# A nanobody against a Hymenobacteraceae LamG domain

Arginines and lysines crowd this site on a LamG domain-containing protein from Hymenobacteraceae, with acidic residues scattered among them. Any binder faces the cost of stripping water from these charges while keeping like charges apart. The binding effects described here, and the structures behind them, came from computation rather than measurement.

Target: MKQINLLVYSASLALAFTACTPQKPILWNVTPTGLAGQATTVLGNPTQGAGRNGAPAVAFDGVDDGFLIDHNAIAGVDEFTVEVIFKPNAAYPSNIEQRFLHIEDPANPNRRLLLELRLTQDNQWYADFFVKSDNGQLTLMDSTKTHPVNQWATMTLVYKDKKVTGYVNGRPEVTGNLEFLPLPASAKTAIGTRMDKRSWFNGEIETVRFFQTALMPKKYSDGLPTTTQ

Starting nanobody: QVQLQESGGGLVQAGGSLRLSCAASGSISRIIDMGWYRQAPGKQRELVAAILSGGRITYANSVKGRFTISRDNAANTVYLQMNSLKPEDTAVYYCNVEVDLEGNPKGEYWGQGTQVTVSS

The two are predicted to dock like this:
């Protein structure tokens, strides 16, 4: 005779918490000779830049320096984050529109995104985020939200659920709605230039980061990402 | 809207010259870029020459010294003078204009294309 103890609540308390997996970026540290591990065409003569606090960076002269990279780091995703850490030089009026990150399906140019800037006559710049898909396009810019040239900054483009948001230095500046269809694995990437070789960047690029999910960028106090502490 | 009026293509013997023109009209606040692209059969479209918003001119390496781009800002018109033409220059030439529109940011417009044929 024995008994007792069995009080079992229904034992399957399957707590399906939404897993918050650690987000690991695809990190592109481009050098003057290109991107290791990816087929790269070097345009012009990019050089080693001075860098942010001695970090490696590539300098672009605003004339013909750039990279064409035979890879798409956000292939097939339906949400994403794209970020560039850069320092634009004072180059008004010779380089007003500068298109320094461009991802495009070469078989369908109606599927593309660009991170761009526009210089102002008082040595400022403002962000221009461009996305195009089969169903339309957005040019996201606000010329009243200006930032100093000759200073390191970030631009971050985040897409999820038909919402496109552009960030500068971790703060949201522009947003719009567009259904952005996934870019194929055959899409290619240009750095420092528009892919058809115009609108050249004048400045330095440190890092390009990709996340295959939408992430709010960290807030930056000095217009630069905090890599320490 | 912006409309592009292209002219100047045709058939020419190698060593000859052609001049293309493209006039942009419509509700344009500012011209950002004007230029010419070309596409030969079985090839990707390539930039031939452009005038950027700061006035800087760029040329494809294959046409430097033979082609000259210019513009008439008052007429919103870009020209391509093509000298010393070679059979390899045979392509459809497209005008491309990027503008800020009145009351609307950035628009990009393409002409319908103009055939240039260079016979040997």
């Amino acid at each position: 005779m024995k008994q007792i103890n069995l009080l079992v609540y229904s034992a399957s308390l399957a707590l399906a918490f939404t897993a918050c997996t650690p987000q690991k970026p695809i990190l592109w540290n481009v050098t003057p000779t290109g991107l290791a591990g990816q087929a790269t065409t070097v345009l012009g003569n990019p050089t080693q830049g001075a860098g942010r606090n001695g970090a490696p960076a590539v300098a672009f002269d605003g004339v013909d320096d750039g990279f064409l990279i035979d890879h798409n780091a956000i292939a097939g995703v339906d949400e994403f984050t794209v970020e560039v850490i850069f320092k634009p030089n004072a180059a008004y009026p010779s380089n007003i529109e500068q298109r320094f990150l461009h991802i495009e399906d070469p078989a369908n140019p109606n599927r593309r995104l660009l991170l761009e800037l526009r210089l102002t006559q008082d040595n400022q710049w403002y962000a221009d985020f461009f996305v195009k898909s089969d169903n339309g396009q957005l040019t996201l810019m606000d010329s009243t939200k200006t930032h100093p040239v000759n200073q390191w900054a970030t631009m971050t483009l985040v897409y999820k659920d038909k919402k496109v948001t552009g960030y500068v230095n971790g703060r949201p500046e522009v947003t719009g709605n567009l259904e952005f269809l996934p870019l194929p694995a055959s899409a290619k990437t240009a750095i420092g230039t528009r892919m058809d070789k115009r609108s050249w960047f004048n400045g330095e690029i440190e890092t390009v980061r990709f996340f295959q999910t939408a992430l709010m960028p960290k807030k930056y106090s000095d217009g630069l990402p905090t890599t320490t502490q | 809207q912006v409309q592009l009026q292209e002219s100047g293509g045709g058939l020419v013997q190698a060593g000859g010259s052609l001049r293309l023109s493209c006039a942009a009209s419509g509700s344009i606040s500012r011209i950002i870029d004007m230029g010419w692209y070309r596409q030969a059969p079985g090839k990707q479209r390539e930039l031939v020459a452009a005038i950027l918003s700061g006035g800087r001119i760029t040329y494809a390496n294959s046409v430097k010294g033979r082609f000259t781009i210019s513009r008439d800002n008052a007429a919103n018109t870009v020209y391509l003078q093509m000298n010393s033409l070679k059979p390899e220059d045979t392509a459809v030439y497209y005008c491309n204009v990027e503008v800020d529109l009145e009351g609307n940011p950035k628009g990009e417009y393409w002409g319908q294309g103009t055939q240039v044929t260079v016979s040997s």

Numbering runs sequentially along each chain, without an antibody scheme. Changed residues belong to the nanobody, and their partners to the target. Each candidate was built on and compared with the reference, the best design up to that point.

## CDR3 and the CDR2 turn

The first candidate had glutamate in place of Leu101, which lacked a steady partner, and aspartate in place of Glu108, which formed salt bridges with Arg112, Arg194 and Arg198. Once these were introduced, the nanobody became a far weaker predicted binder. It could not be docked reliably, and neither change could be singled out.

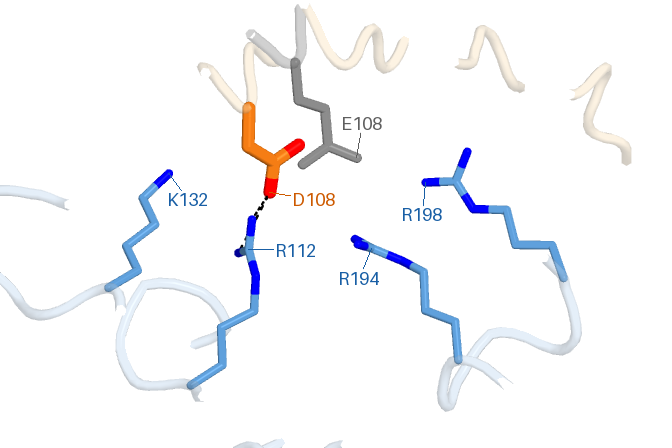
Aspartate in place of Glu108 near Arg112, Lys132, Arg194 and Arg198, with the old side chain gray, the new one orange and target residues blue. These views use one predicted model apiece and draw its polar contacts as dashes; the text goes by what most predictions agree on, which may be fewer bonds.

Threonine in place of Gly54 added a side chain where the binder only grazed Pro93 and Ser94. Benchmarked against the reference, this candidate ranked higher for predicted binding and replaced it. Thr54 rested against Asn95 and Ile96, probably supplying nonpolar contact that glycine could not. Elsewhere, binder Leu52 met Arg198 and binder Glu108 reached Lys132, while binder Asn96 lost its hydrogen bond to Arg198.

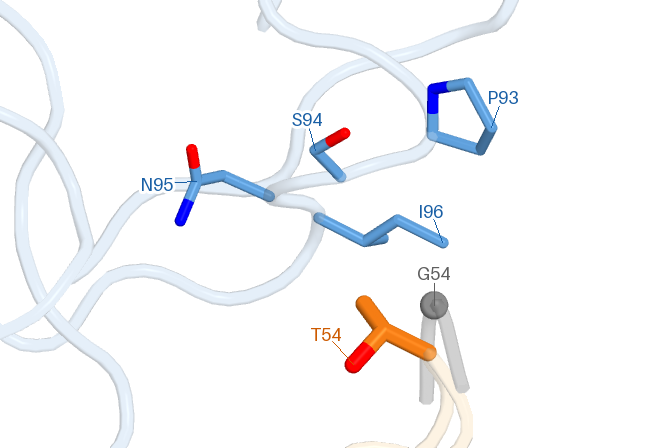
Threonine in place of Gly54, beside Pro93, Ser94, Asn95 and Ile96.

## Around target Glu97 and Arg99

Next came isoleucine in place of Arg30 and glycine in place of Ser53. Arg30 had formed a salt bridge with Glu97, close to the like-charged Arg118, and Ser53 had hydrogen-bonded to Glu97. The pair greatly weakened predicted binding. No dependable pose emerged, plausibly because both polar links to Glu97 were gone.

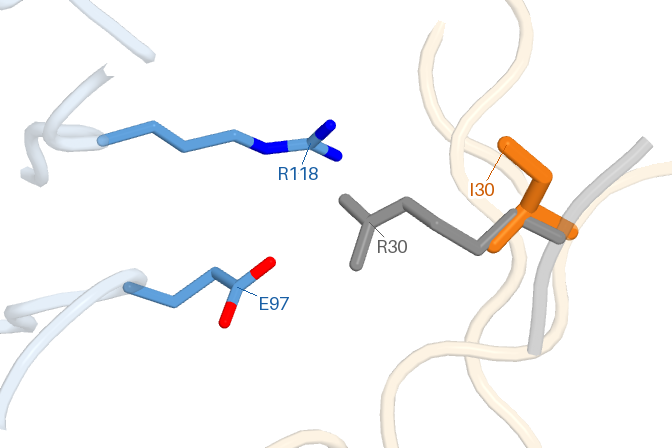
Isoleucine in place of Arg30, overlaid on the earlier pose near Glu97 and Arg118.

Alanine in place of Ser53, again at the Glu97 hydrogen bond, was paired with phenylalanine in place of Thr58, which brushed Lys197 and Arg198. This candidate lost much of its computed affinity. Its position was uncertain; the missing hydroxyl or the bulky ring could have been responsible.

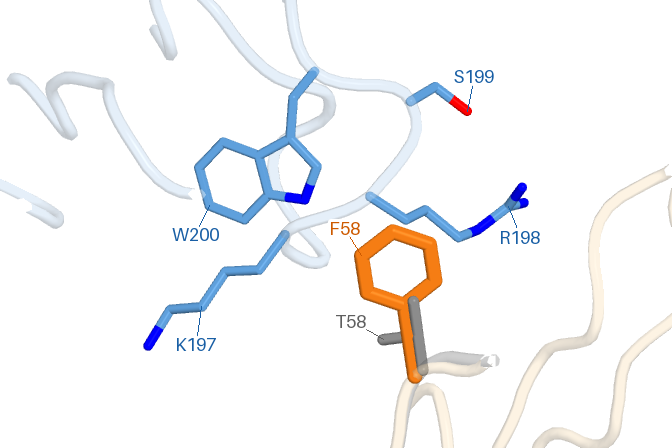
Phenylalanine in place of Thr58, overlaid on the earlier pose beside Lys197 through Trp200.

Another candidate carried asparagine in place of Asp33, which bridged Arg99 and Arg198 near the like-charged Glu97, and glutamate in place of Asp100, the partner of Arg118. When these entered the reference, predicted binding was severely weakened. No pose was trustworthy, but neutralizing one carboxylate and lengthening another may have disrupted the arginine pairings.

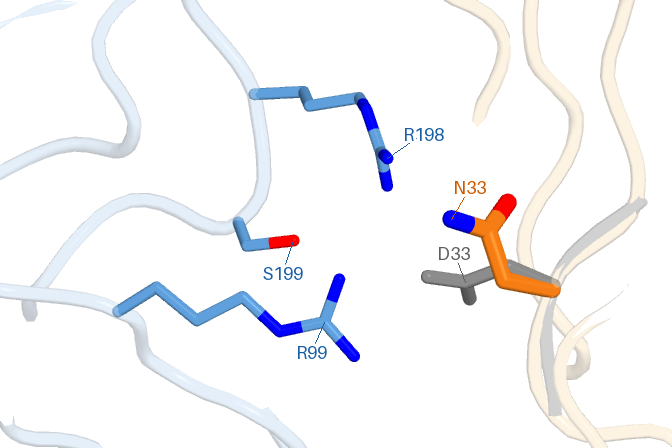
Asparagine in place of Asp33, overlaid on the earlier pose near Arg99, Arg198 and Ser199.

Glutamine in place of Arg30 and threonine in place of Ser53 revisited the salt bridge and hydrogen bond to Glu97. With both introduced, the nanobody became a much weaker modelled binder, lacking a settled orientation. Both replacements could donate hydrogen bonds, so charge at 30 or close fit at 53 may have mattered beyond polarity.

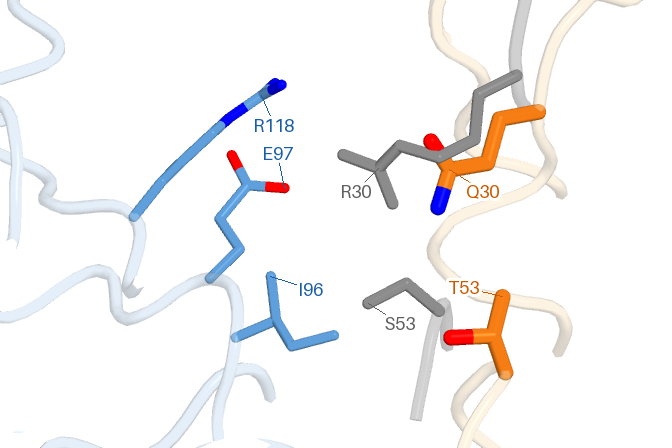
Glutamine in place of Arg30 and threonine in place of Ser53, with Ile96, Glu97 and Arg118.

## Charge along the CDRs

Valine in place of Thr58, which lightly touched Lys197 and Arg198, accompanied isoleucine in place of Glu98, a salt-bridge partner of Arg99. Against the reference, the candidate ranked far lower for predicted binding. It yielded no credible complex. Leaving Arg99 beside a hydrocarbon was a likely cost, although that change was not isolated.

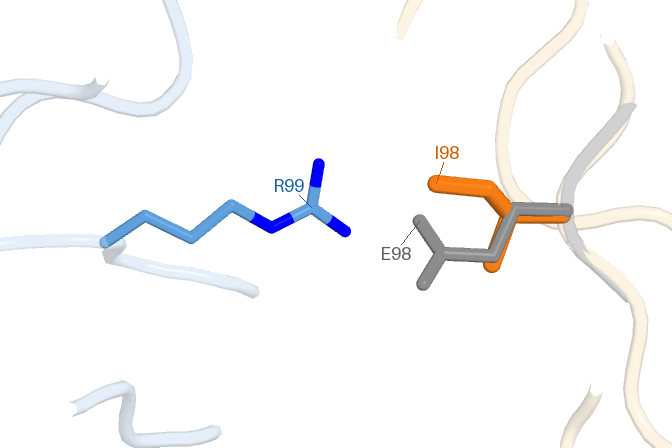
Isoleucine in place of Glu98, overlaid on the earlier pose at Arg99.

Glutamate in place of Leu101, which had no persistent target contact, was then tried alone. This CDR3 change sharply weakened predicted binding and left the docking unresolved. Contacts did not explain it; an altered loop shape was one possibility. It might also have accounted for the first candidate's result.

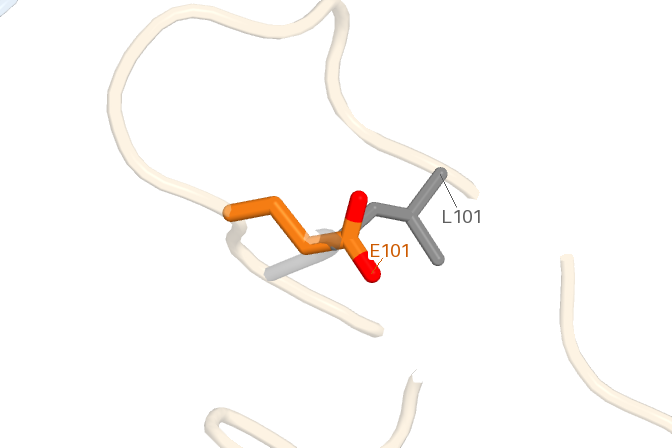
Glutamate in place of Leu101, overlaid on the earlier pose, with no target residue close enough to draw.

Asparagine in place of Asp33, the partner of Arg99 and Arg198, returned alongside aspartate in place of Ser53, the hydrogen-bond donor to Glu97. The candidate lost a great deal of predicted affinity. No convincing pose was found, perhaps because it took an acid from the arginines and put one beside a glutamate.

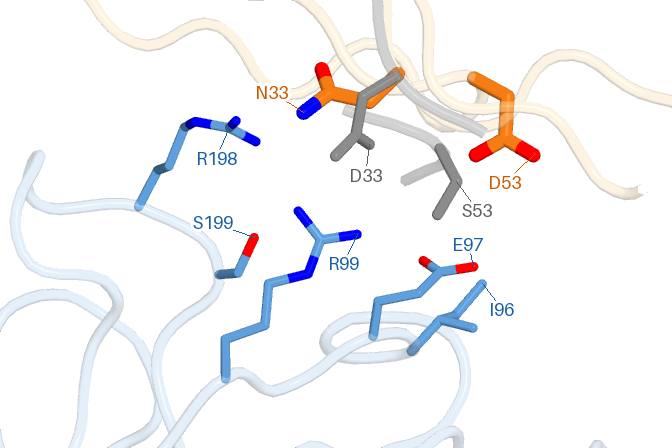
Asparagine in place of Asp33 and aspartate in place of Ser53, overlaid on the earlier pose near Glu97, Arg99 and Arg198.

## CDR2 and the target's Arg112–Lys132 patch

Asparagine in place of Thr54, which lay against Asn95 and Ile96, was combined with aspartate in place of Glu108, by then paired with Arg112 and Lys132. When both were introduced, computed binding was weakened. Asp108 kept those salt bridges and added backbone hydrogen bonds with Lys132 and Gln137. Asn54 traded its packing for a hydrogen bond to the Ser94 backbone, which seemed the likelier cost.

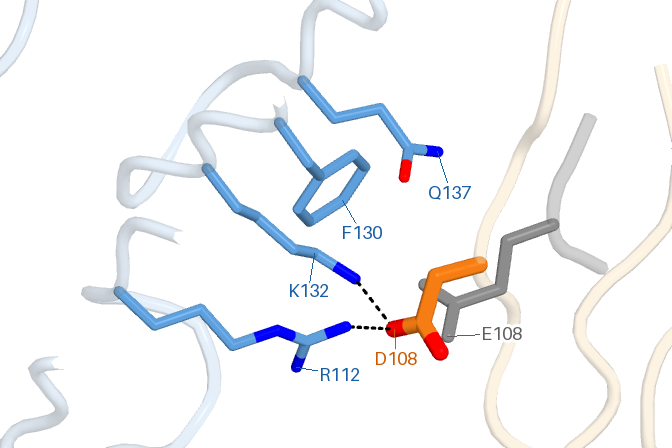
Aspartate in place of Glu108, among Arg112, Phe130, Lys132 and Gln137.

The next candidate had proline in place of Ser53, which bonded to Glu97, and lysine in place of Arg56, which hydrogen-bonded to the backbones of Gly62 and Ser94. It became a far weaker predicted binder, with no reliable placement. Proline removed the hydroxyl and may have distorted the turn, though lysine's share was unknown.

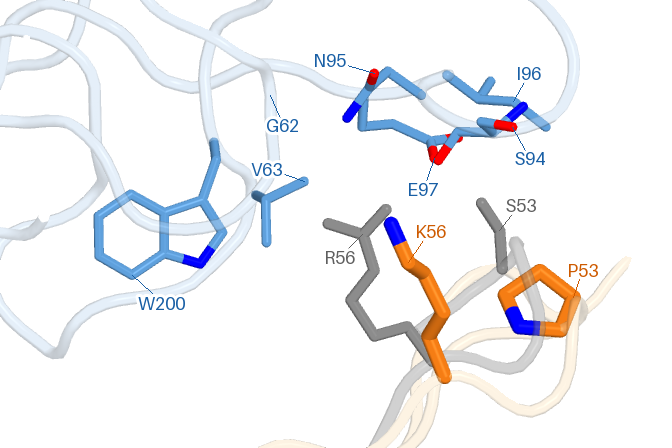
Proline in place of Ser53 and lysine in place of Arg56, overlaid on the earlier pose near Gly62, Ser94 and Glu97.

Asparagine in place of Leu52, which leaned on Arg198, came with aspartate in place of Glu108, the partner of Arg112 and Lys132. The candidate ranked above the reference for predicted binding, and both changes were kept. Asn52 had no steady partner, but binder Ala50 now met Arg198 and binder Glu98 reached Arg112. Asp108 again held its salt bridges and added backbone bonds with Lys132 and Gln137. The shorter acid may have drawn CDR3 closer, but neither change was tested alone.

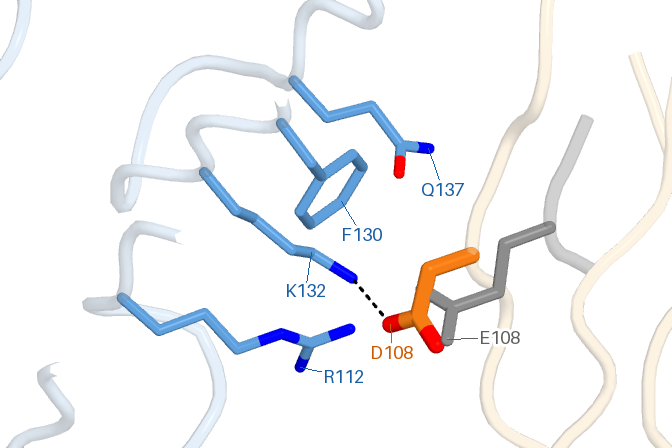
Aspartate in place of Glu108, with Arg112, Phe130, Lys132 and Gln137.

Leucine in place of Asn52, which lacked a partner, was tried with arginine in place of Thr54, which contacted Ile96. These CDR2 changes greatly weakened predicted binding and left no dependable pose. Leucine had been accommodated earlier, so suspicion fell on arginine.

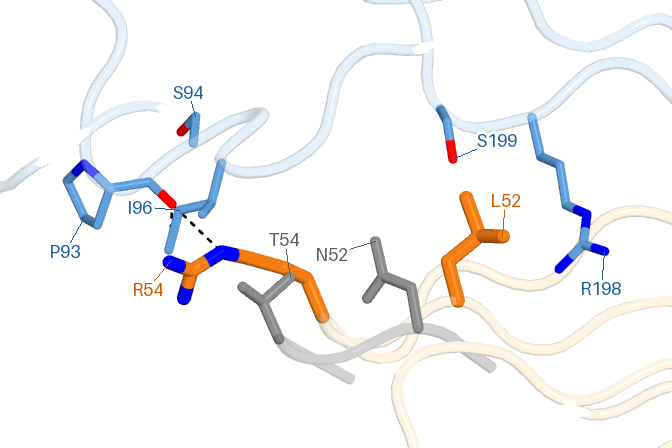
Leucine in place of Asn52 and arginine in place of Thr54, with Pro93, Ile96 and Arg198.

## CDR1 and CDR2 at the target's 93–99 stretch

Threonine in place of Ser29, which made no lasting contact, accompanied leucine in place of Ile32, which lay against Glu97. The candidate lost much of its predicted affinity. Thr29 stayed free, while Leu32 touched both Glu97 and Arg118. Binder Asp33 came near the like-charged Glu97, and binder Glu98 lost Arg112. Leucine's different branching may have shifted these charges unfavorably.

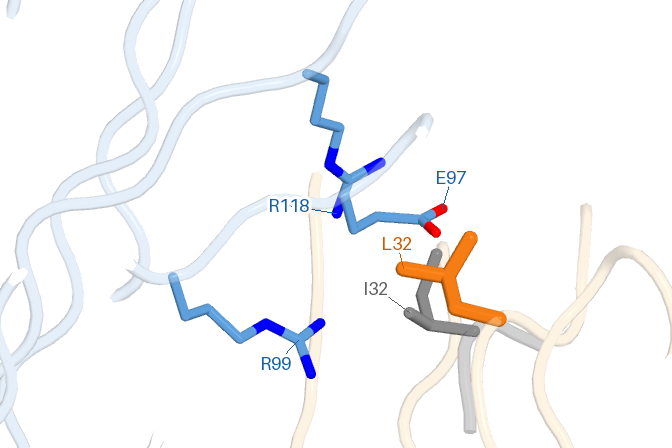
Leucine in place of Ile32, near Glu97, Arg99 and Arg118.

Arginine in place of Thr54, the neighbor of Ile96, was then tested by itself. When it entered the reference, predicted binding was severely weakened and the orientation became uncertain. A long, charged side chain apparently did not suit the spot that compact threonine had filled.

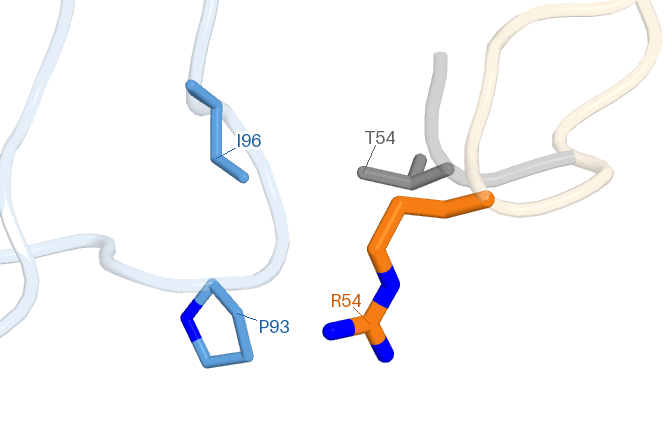
Arginine in place of Thr54, beside Pro93 and Ile96.

Threonine in place of Ser29, still without a partner, was paired with lysine in place of Arg56, now hydrogen-bonded to the backbones of Gly62 and Val63. Once these were introduced, the nanobody became a tighter predicted binder and the new reference. Thr29 remained unengaged, and Lys56 only skimmed Val63 and Trp200, so contacts did not explain the gain. The result did point to Leu32 and Pro53 as the likelier liabilities in the earlier pairings.

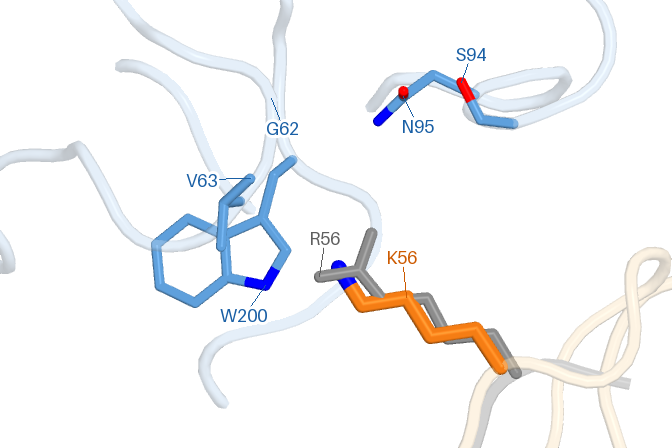
Lysine in place of Arg56, near Gly62, Val63, Ser94 and Trp200.

Tryptophan in place of Asp33 altered the residue bridging Arg99 and Arg198. Against the reference, this candidate ranked far lower for predicted binding. Trp33 hydrogen-bonded to Glu97 and Ser199 and lay against Arg198, which binder Glu98 also reached. However, the salt bridges at 33 vanished, binder Arg30 lost Glu97, and binder Ala50 lost Arg198. The ring's contacts apparently could not repay these losses.

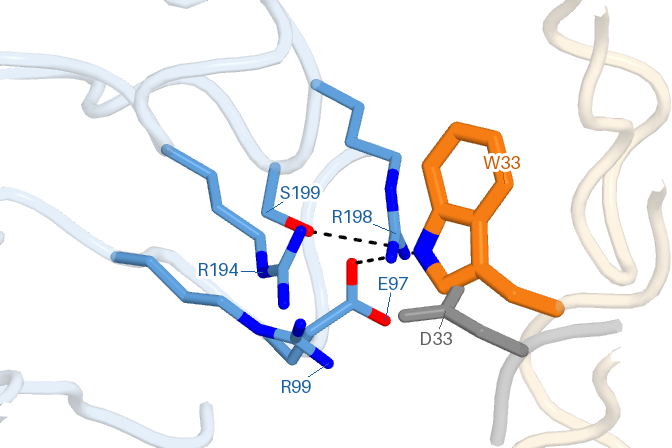
Tryptophan in place of Asp33, among Glu97, Arg99, Arg194, Arg198 and Ser199.

## The interface as a whole

The best design carried Thr29, Asn52, Thr54, Lys56 and Asp108. Its predicted binding far exceeded that of the start, and its interface was modelled with confidence.

Final nanobody: QVQLQESGGGLVQAGGSLRLSCAASGSITRIIDMGWYRQAPGKQRELVAAINSTGKITYANSVKGRFTISRDNAANTVYLQMNSLKPEDTAVYYCNVEVDLEGNPKGDYWGQGTQVTVSS

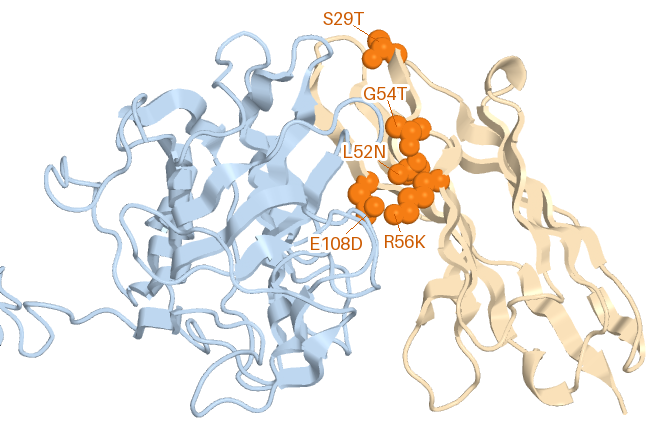
The final complex, with the target pale blue, the binder pale orange and side chains differing from the start as orange spheres.

The predictions favored binder acids facing the target's bases: Asp33 at Arg99 and Arg198, Glu98 at Arg99, Asp100 at Arg118, and Asp108 at Arg112 and Lys132. The target's acids called for the reverse, with binder Lys106 at Glu116 and Asp128, and binder Arg30 plus the small Ser53 hydroxyl at Glu97. Binder Ile32 against Glu97, compact Thr54 against Ile96, and framework Tyr37 hydrogen-bonding to Arg194, Asp196 and Arg198 also supported the interface.

The predictions argued most directly against binder tryptophan at 33, arginine at 54 and glutamate at 101. They also favored leaving Arg30, Ile32, Ser53, Glu98 and Asp100 alone, although that evidence came only from paired changes.